Engineer: The target is 50S ribosomal protein L22 from Candidatus Nasuia deltocephalinicola.

Target sequence: MFFYYSFKNINVSLKKIKNFSYIILKFSNYLFEILFYLNFYFNKSSFILKKIFFYVLNDLKNKKKFFLNYYIDSLIFSKGNLYKRFNYRAKGKTDIILKKFCNIFLIIKI

Starting minibinder: DDDEDEEEVEEELEEELEGESEELRELFKIGAKIGYKLGRKKGMSKEEIKINVRNFRKEILKQLN

This is the structural model for those sequences.
Amino acid sequence: MFFYYSFKNINVSLKKIKNFSYIILKFSNYLFEILFYLNFYFNKSSFILKKIFFYVLNDLKNKKKFFLNYYIDSLIFSKGNLYKRFNYRAKGKTDIILKKFCNIFLIIKI
Amino acid sequence: DDDEDEEEVEEELEEELEGESEELRELFKIGAKIGYKLGRKKGMSKEEIKINVRNFRKEILKQLN
């Protein structure tokens, strides 16, 4: 049985959260165990993933009572919005600061 | 020394699980092992690790109710 979740326009770069998720998924693919691993990281990617997984856990609790066997079947990242911020410097030079966003798609198997 | 501290932390945290279902007890025991190893790797004291694991257990149990 599969459950699908979509999280759009998360303010984190695709590269950072994708690389972090691969490290975490090497430890375990079970949602419960991953939550314990995430609790000991204090970077932006860990806080985002923890929020997403707690949302999923709460939603699954309302649907099924087999919550202890939730398996992450797929965790997919795609590029989201890109915002430019201009930083003006002397002699007409302009720095461009990019704010990167990410879309996250998650499939849970029971 | 560190192995003894790990055992002490795990035993203390396991005693706090009395009354929980066997399935939850096993998962939280795994969580205590994960919490100790990663917490020590991050420079946390054994007391800081215990507090962190207890707080996280409460958060998880809150979601399961």
């Amino acid at each position: 049985m599969f459950f699908y979740y979509s999280f759009k326009n998360i303010n984190v770069s695709l590269k950072k959260i994708k690389n972090f998720s691969y490290i975490i998924l090497k430890f375990s693919n079970y949602l419960f165990e991953i939550l314990f691993y995430l609790n000991f990281y204090f970077n932006k990617s860990s806080f985002i993933l923890k929020k997403i997984f707690f949302y999923v856990l709460n939603d699954l609790k309302n649907k099924k009572k087999f919550f202890l066997n939730y398996y992450i079947d797929s965790l997919i990242f795609s590029k989201g919005n890109l915002y430019k911020r201009f930083n003006y410097r002397a002699k007409g030079k302009t720095d461009i600061i990019l704010k990167k966003f990410c879309n996250i798609f998650l499939i849970i198997k029971i | 020394d560190d192995d003894e501290d790990e055992e002490e932390v795990e035993e203390e945290l396991e005693e706090e699980l009395e009354g929980e279902s066997e399935e939850l007890r096993e998962l939280f025991k795994i969580g205590a092992k994960i919490g100790y190893k990663l917490g020590r790797k991050k420079g946390m004291s054994k007391e800081e690790i215990k507090i962190n694991v207890r707080n996280f257990r409460k958060e998880i149990l809150k979601q399961l109710n």

Analyst: All the structures here are computed rather than measured, so every effect on binding is a prediction.

Engineer: In round one, binder Gly31, in helix 2, grazes target Phe36, and Glu59, in helix 3, rests on target Phe54. True or false: Gly31Ala+Glu59Gln weakens binding.

Analyst: False; predicted binding barely shifts, so the baseline stays. Ala31 packs against Phe36, and Gln59 keeps Phe54 while hydrogen bonding to target Asn39. Binder Asn52 and Phe56 lose contacts with Asn39, so gains and losses may cancel.

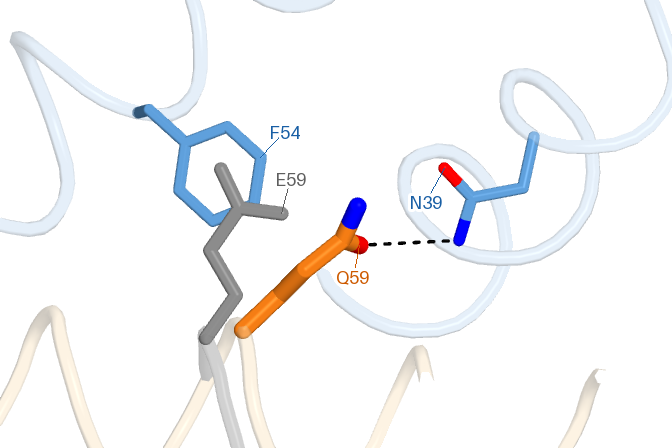
Glu59Gln beside target Asn39 and Phe54, with the old side chain gray, the new one orange and target residues blue. Dashes in these pictures mark polar contacts in a single prediction; the text follows the consensus of the predictions, so the two can differ.

Engineer: Binder Met44, in the loop between those helices, touches target Phe40. How does Met44Val fare against the baseline?

Analyst: Worse, with no reliable bound arrangement predicted. Short, branched valine may fail to reach the ring or may suit the loop poorly.

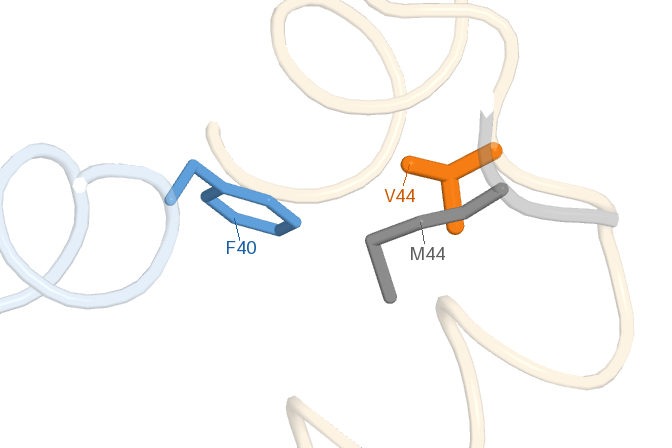
Met44Val near target Phe40.

Engineer: Binder Glu59 and Ile60 both touch target Phe54, and Ile60 also meets target Phe36. What does Glu59Asp+Ile60Pro do to the complex?

Analyst: It is predicted to weaken it, and the binder's placement becomes uncertain. Proline could disrupt helix 3, though the shorter aspartate may contribute.

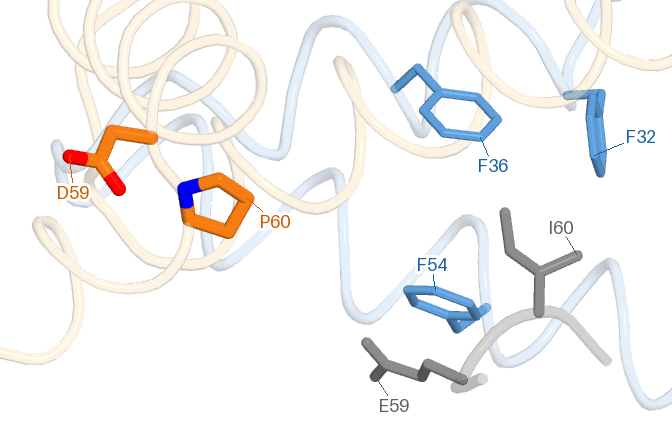
Glu59Asp+Ile60Pro laid onto the earlier design's pose, with target Phe32, Phe36 and Phe54.

Engineer: Binder Leu38, in helix 2, lies against target Tyr37 and Phe40. How would binding shift with Leu38Met?

Analyst: It would probably strengthen greatly, and this becomes the baseline. Met38 keeps both contacts and adds target Tyr41. Its longer, flexible side chain likely reaches further into this aromatic cluster.

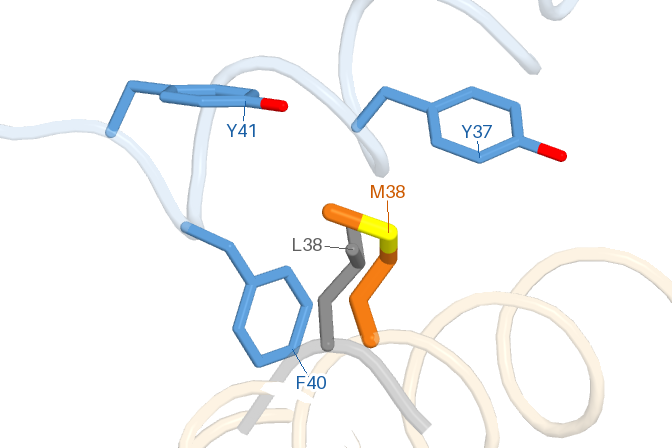
Leu38Met among target Tyr37, Phe40 and Tyr41.

Engineer: Binder Phe28 touches target Phe36, Ile30 touches target Glu33, and Phe56 covers target Leu35, Phe36, Asn39 and Phe54. If we make Phe28Tyr+Ile30Asn+Phe56Asn, do we lose affinity?

Analyst: Yes, predicted affinity falls. Tyr28 and Asn30 only brush their partners. Asn56 hydrogen bonds to the Leu35 backbone but loses Phe54. Reduced nonpolar packing is a plausible cause, though no single mutation can be blamed.

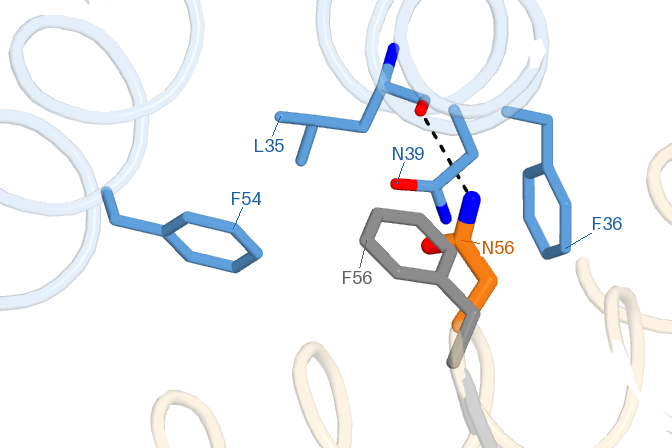
Phe56Asn with target Leu35, Phe36, Asn39 and Phe54.

Engineer: Binder Leu27, in helix 2, sits against target Phe32. Is binding better after Leu27Lys, or not?

Analyst: Not better; it is predicted to be about the same, and Leu27 stays. Lysine's carbon chain lies along Phe32 and target Leu68, perhaps standing in for leucine, while the residue also hydrogen bonds to target Asn69.

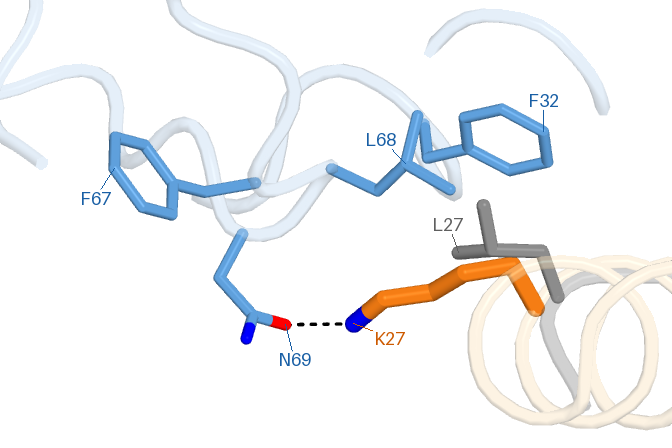
Leu27Lys with target Phe32, Phe67, Leu68 and Asn69.

Engineer: Binder Phe28 packs against target Phe36, which Gly31 just grazes. True or false: Phe28Leu+Gly31Tyr weakens binding.

Analyst: True, it is predicted to be far weaker, with no dependable docking. Alanine was tolerated at 31, but tyrosine may be too bulky. Losing the ring at 28 could matter too.

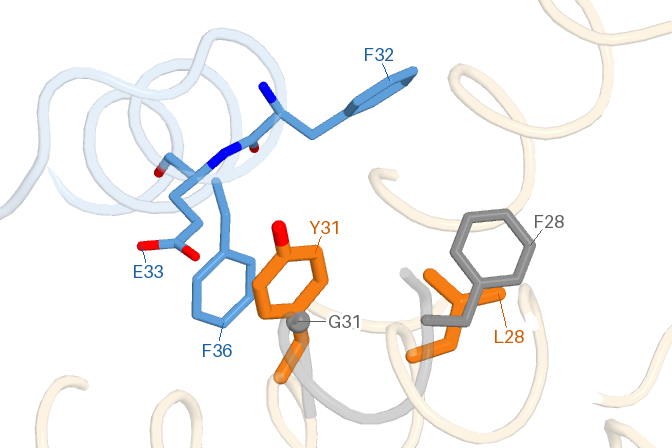
Phe28Leu+Gly31Tyr near target Phe32, Glu33 and Phe36.

Engineer: In helix 3, binder Phe56 covers target Leu35, Phe36, Asn39 and Phe54, while Gln63 touches target Phe54 and makes a backbone hydrogen bond to target Lys61. How does Phe56Leu+Gln63Val fare?

Analyst: Better in the prediction, so both join the baseline. Leu56 keeps the same partners, and Val63 adds target Leu57 and Asn58. Binder Glu59 forms a salt bridge with target Lys50, and binder Asn52 gains hydrogen bonds to Asn39. The compact nonpolar pair may seat the helix more snugly, but their contributions can't be separated.

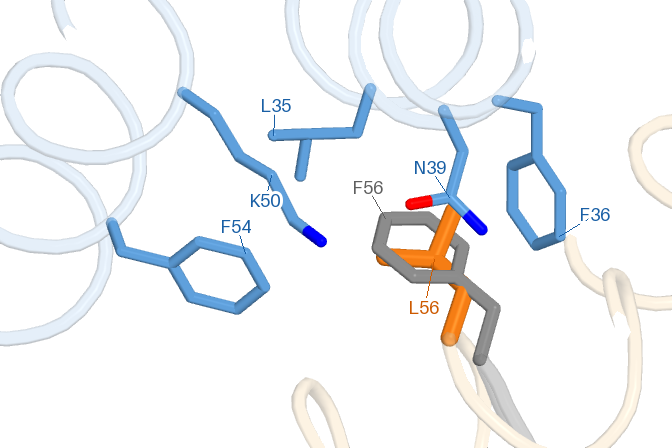
Phe56Leu with target Leu35, Phe36, Asn39, Lys50 and Phe54.

Engineer: Binder Gly31 skims target Phe36, and Ile34 meets target Glu33, Phe36 and Tyr37. What does Gly31Leu+Ile34Phe do to the complex?

Analyst: It is predicted to weaken it sharply, leaving no convincing bound structure. Enlarging side chains a turn apart probably crowds the space around Phe36.

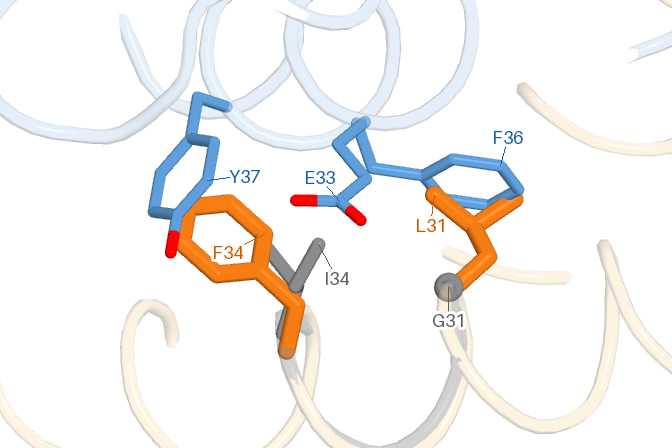
Gly31Leu+Ile34Phe laid onto the earlier design's pose, with target Glu33, Phe36 and Tyr37.

Engineer: Binder Arg57, in helix 3, makes only glancing contact with target Phe36. How would binding shift with Arg57Tyr?

Analyst: It would likely weaken. Tyr57 finds no lasting partner, binder Phe28 loses Phe36, and binder Asn65 loses its backbone bond to target Lys61. The effect may be indirect, through how the helices sit.

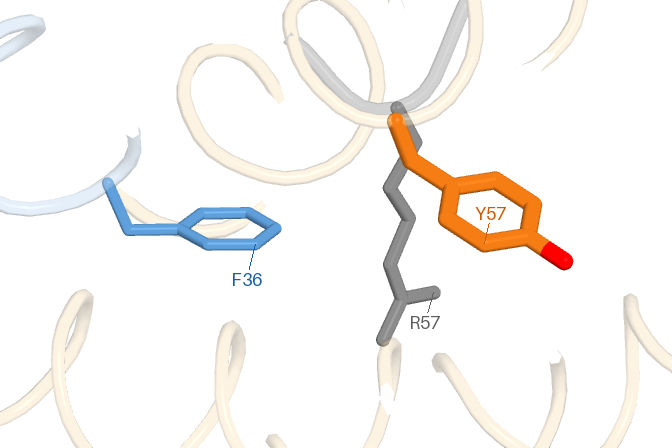
Arg57Tyr near target Phe36.

Engineer: In the current baseline, binder Leu27 touches target Phe32 and Leu68. If we make Leu27Lys here, do we lose affinity?

Analyst: Yes, predicted affinity falls. Lys27 keeps both partners and again bonds to target Asn69, so the contacts don't explain the drop. A mutation tolerated in one design can be costly in another.

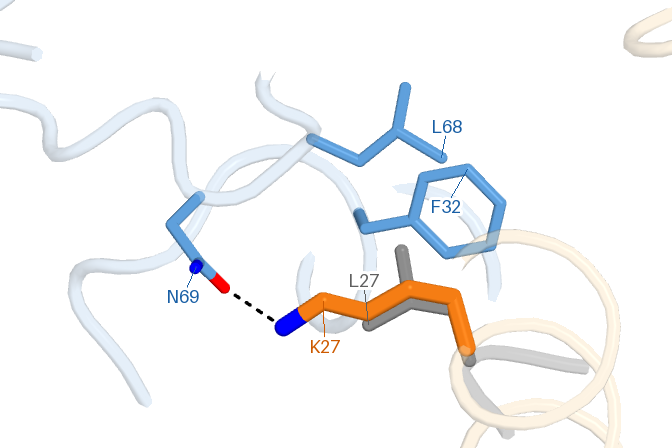
Leu27Lys with target Phe32, Leu68 and Asn69.

Engineer: Binder Glu23 touches target Leu68, Ile30 touches target Glu33, and Glu59 pairs with target Lys50 while resting on target Phe54. Is binding better after Glu23Asp+Ile30Phe+Glu59Pro, or not?

Analyst: No, it is predicted to be much worse. Phe30 keeps Glu33, but Asp23 nearly loses Leu68, and Pro59 gives up the salt bridge. Proline may also distort helix 3, though all three changes remain suspects.

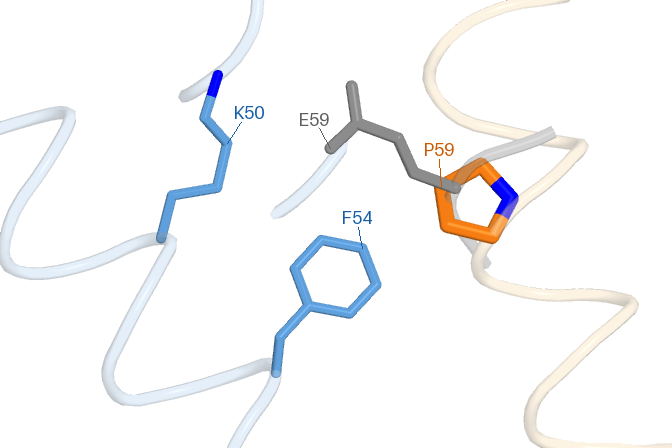
Glu59Pro with target Lys50 and Phe54.

Engineer: Binder Ile30 touches target Glu33, Gly35 grazes target Phe40, and Asn52, in helix 3, touches Phe40 and hydrogen bonds to target Asn39. True or false: Ile30Thr+Gly35Ser+Asn52Lys weakens binding.

Analyst: False, predicted binding strengthens, and all three enter the baseline. Thr30 keeps Glu33, and Ser35 packs against Phe40. Lys52 retains the backbone-mediated bonds with Asn39 and extends to target Phe42. Fuller coverage of these rings may explain the group's gain.

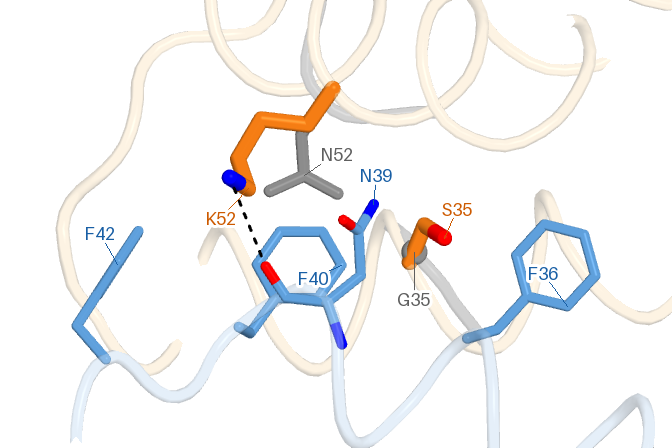
Gly35Ser and Asn52Lys with target Phe36, Asn39, Phe40 and Phe42.

Engineer: Binder Glu23 now just brushes target Leu68, Ile34 meets target Glu33, Phe36 and Tyr37, and Lys52 spans target Asn39, Phe40 and Phe42. How does Glu23Asn+Ile34His+Lys52Val fare?

Analyst: Far worse, by prediction. Asn23 packs against Leu68 and His34 hydrogen bonds to Tyr37, but His34 loses Phe36, Val52 loses Phe42, and binder Met38 loses target Tyr41. Together they seem to give up too much aromatic packing.

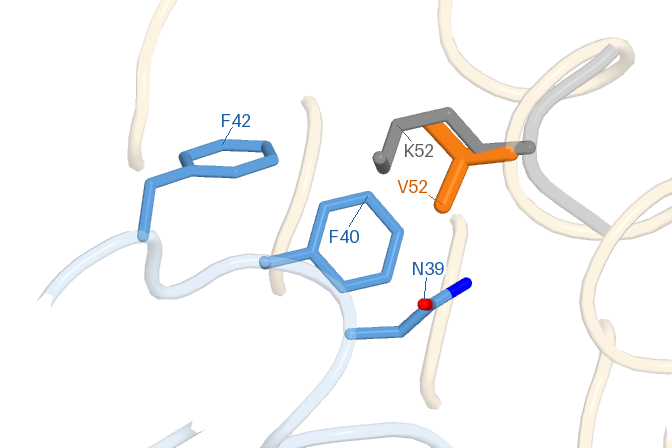
Lys52Val with target Asn39, Phe40 and Phe42.

Engineer: Binder Met38 touches target Tyr37, Phe40 and Tyr41. What does Met38Phe do to the complex?

Analyst: Nothing notable is predicted, so Met38 stays. Phe38 keeps those partners and adds target Phe27. Both residues reach Tyr41, unlike leucine, which suggests that reach matters more than having a ring.

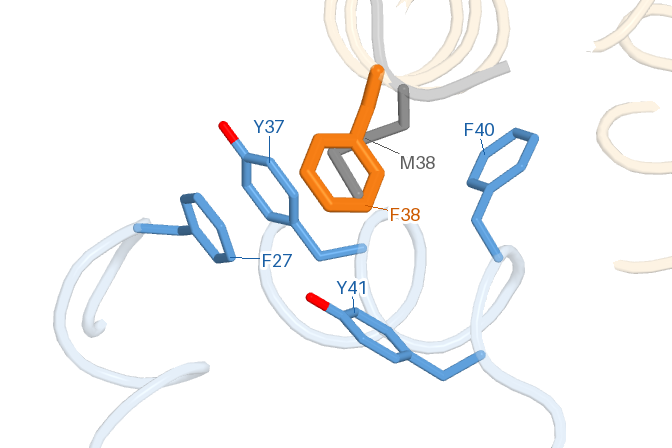
Met38Phe among target Phe27, Tyr37, Phe40 and Tyr41.

Engineer: Binder Lys42, at the end of helix 2, leans on target Phe40. How would binding shift with Lys42Glu?

Analyst: It would probably not shift, and the baseline stands. Glu42 has no persistent target contact, so lysine's packing there seems dispensable.

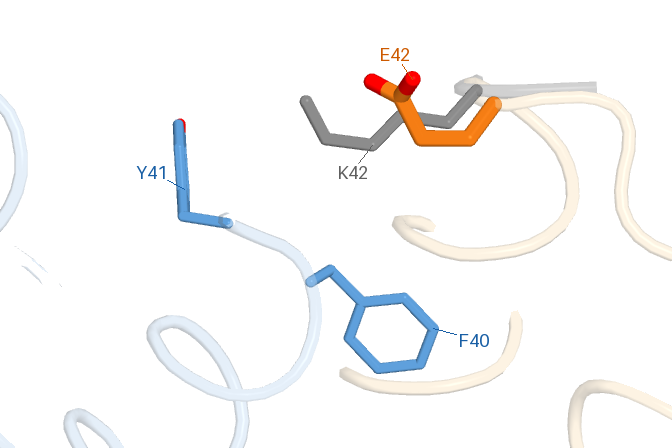
Lys42Glu near target Phe40 and Tyr41.

Engineer: Binder Lys46 and Glu47, early in helix 3, have no stable contact with the target. If we make Lys46Phe+Glu47Gln, do we lose affinity?

Analyst: Yes, predicted affinity falls. Neither new residue engages the target, so contacts offer no explanation. Removing these charges might affect the binder's own fold.

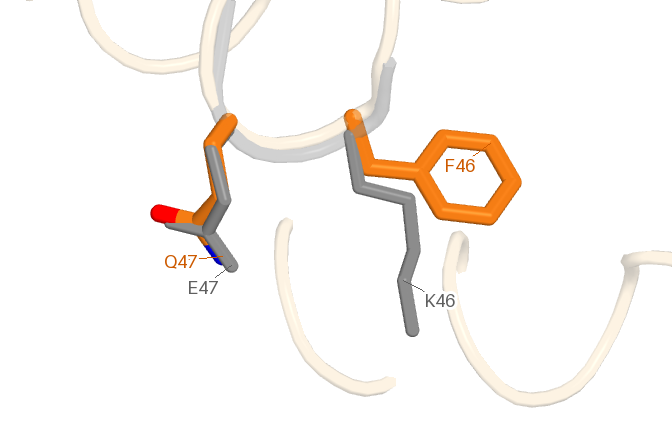
Lys46Phe+Glu47Gln, with no target residue close enough to draw.

Engineer: Back to binder Lys42, against target Phe40. Is binding better after Lys42Asn, or not?

Analyst: Not better; it is essentially unchanged in the prediction, and Lys42 stays. Asn42 trades the packing for a hydrogen bond to the Phe40 backbone, again suggesting a permissive position.

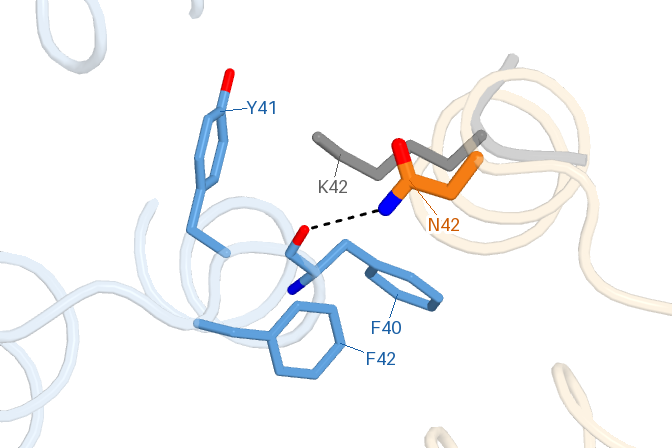
Lys42Asn near target Phe40, Tyr41 and Phe42.

Engineer: Which design is best overall?

Analyst: The one carrying Ile30Thr+Gly35Ser+Leu38Met+Asn52Lys+Phe56Leu+Gln63Val. It has a confidently modelled interface and is predicted to bind far better than the start.

Its sequence: DDDEDEEEVEEELEEELEGESEELRELFKTGAKISYKMGRKKGMSKEEIKIKVRNLRKEILKVLN

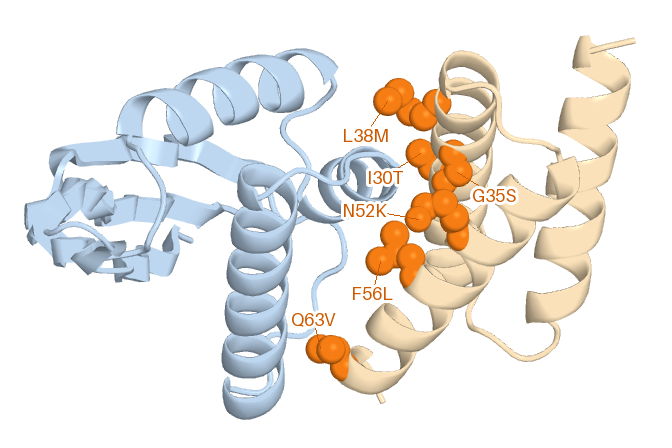
The whole final complex, target pale blue and binder pale orange, with side chains that differ from the start as orange spheres.

Engineer: What does this target want from a binder?

Analyst: The predictions favor nonpolar packing across its aromatic surface. In binder helix 2, the clearest preference is methionine or phenylalanine at 38, reaching target Tyr37, Phe40 and Tyr41. They also favor keeping binder Leu27 against target Phe32 and Leu68, binder Phe28 and Ile34 against target Phe36, and the loop's Met44 against target Phe40. Small residues suit binder positions 31 and 35, while 42 tolerates varied polar ones.

In helix 3, they favor nonpolar Leu56, Ile60 and Val63 around target Phe54, a long Lys52 reaching target Asn39 and Phe42, and Glu59 paired with target Lys50. Much of this rests on grouped mutations, so individual preferences are tentative.

The predictions argue against proline within helix 3, bulk at 31, rings at 34, and swapping nonpolar packing for a hydrogen bond at 34 or 56. They also caution against replacing the binder's charged Lys46, Glu47 and Arg57 just because these hardly contact the target.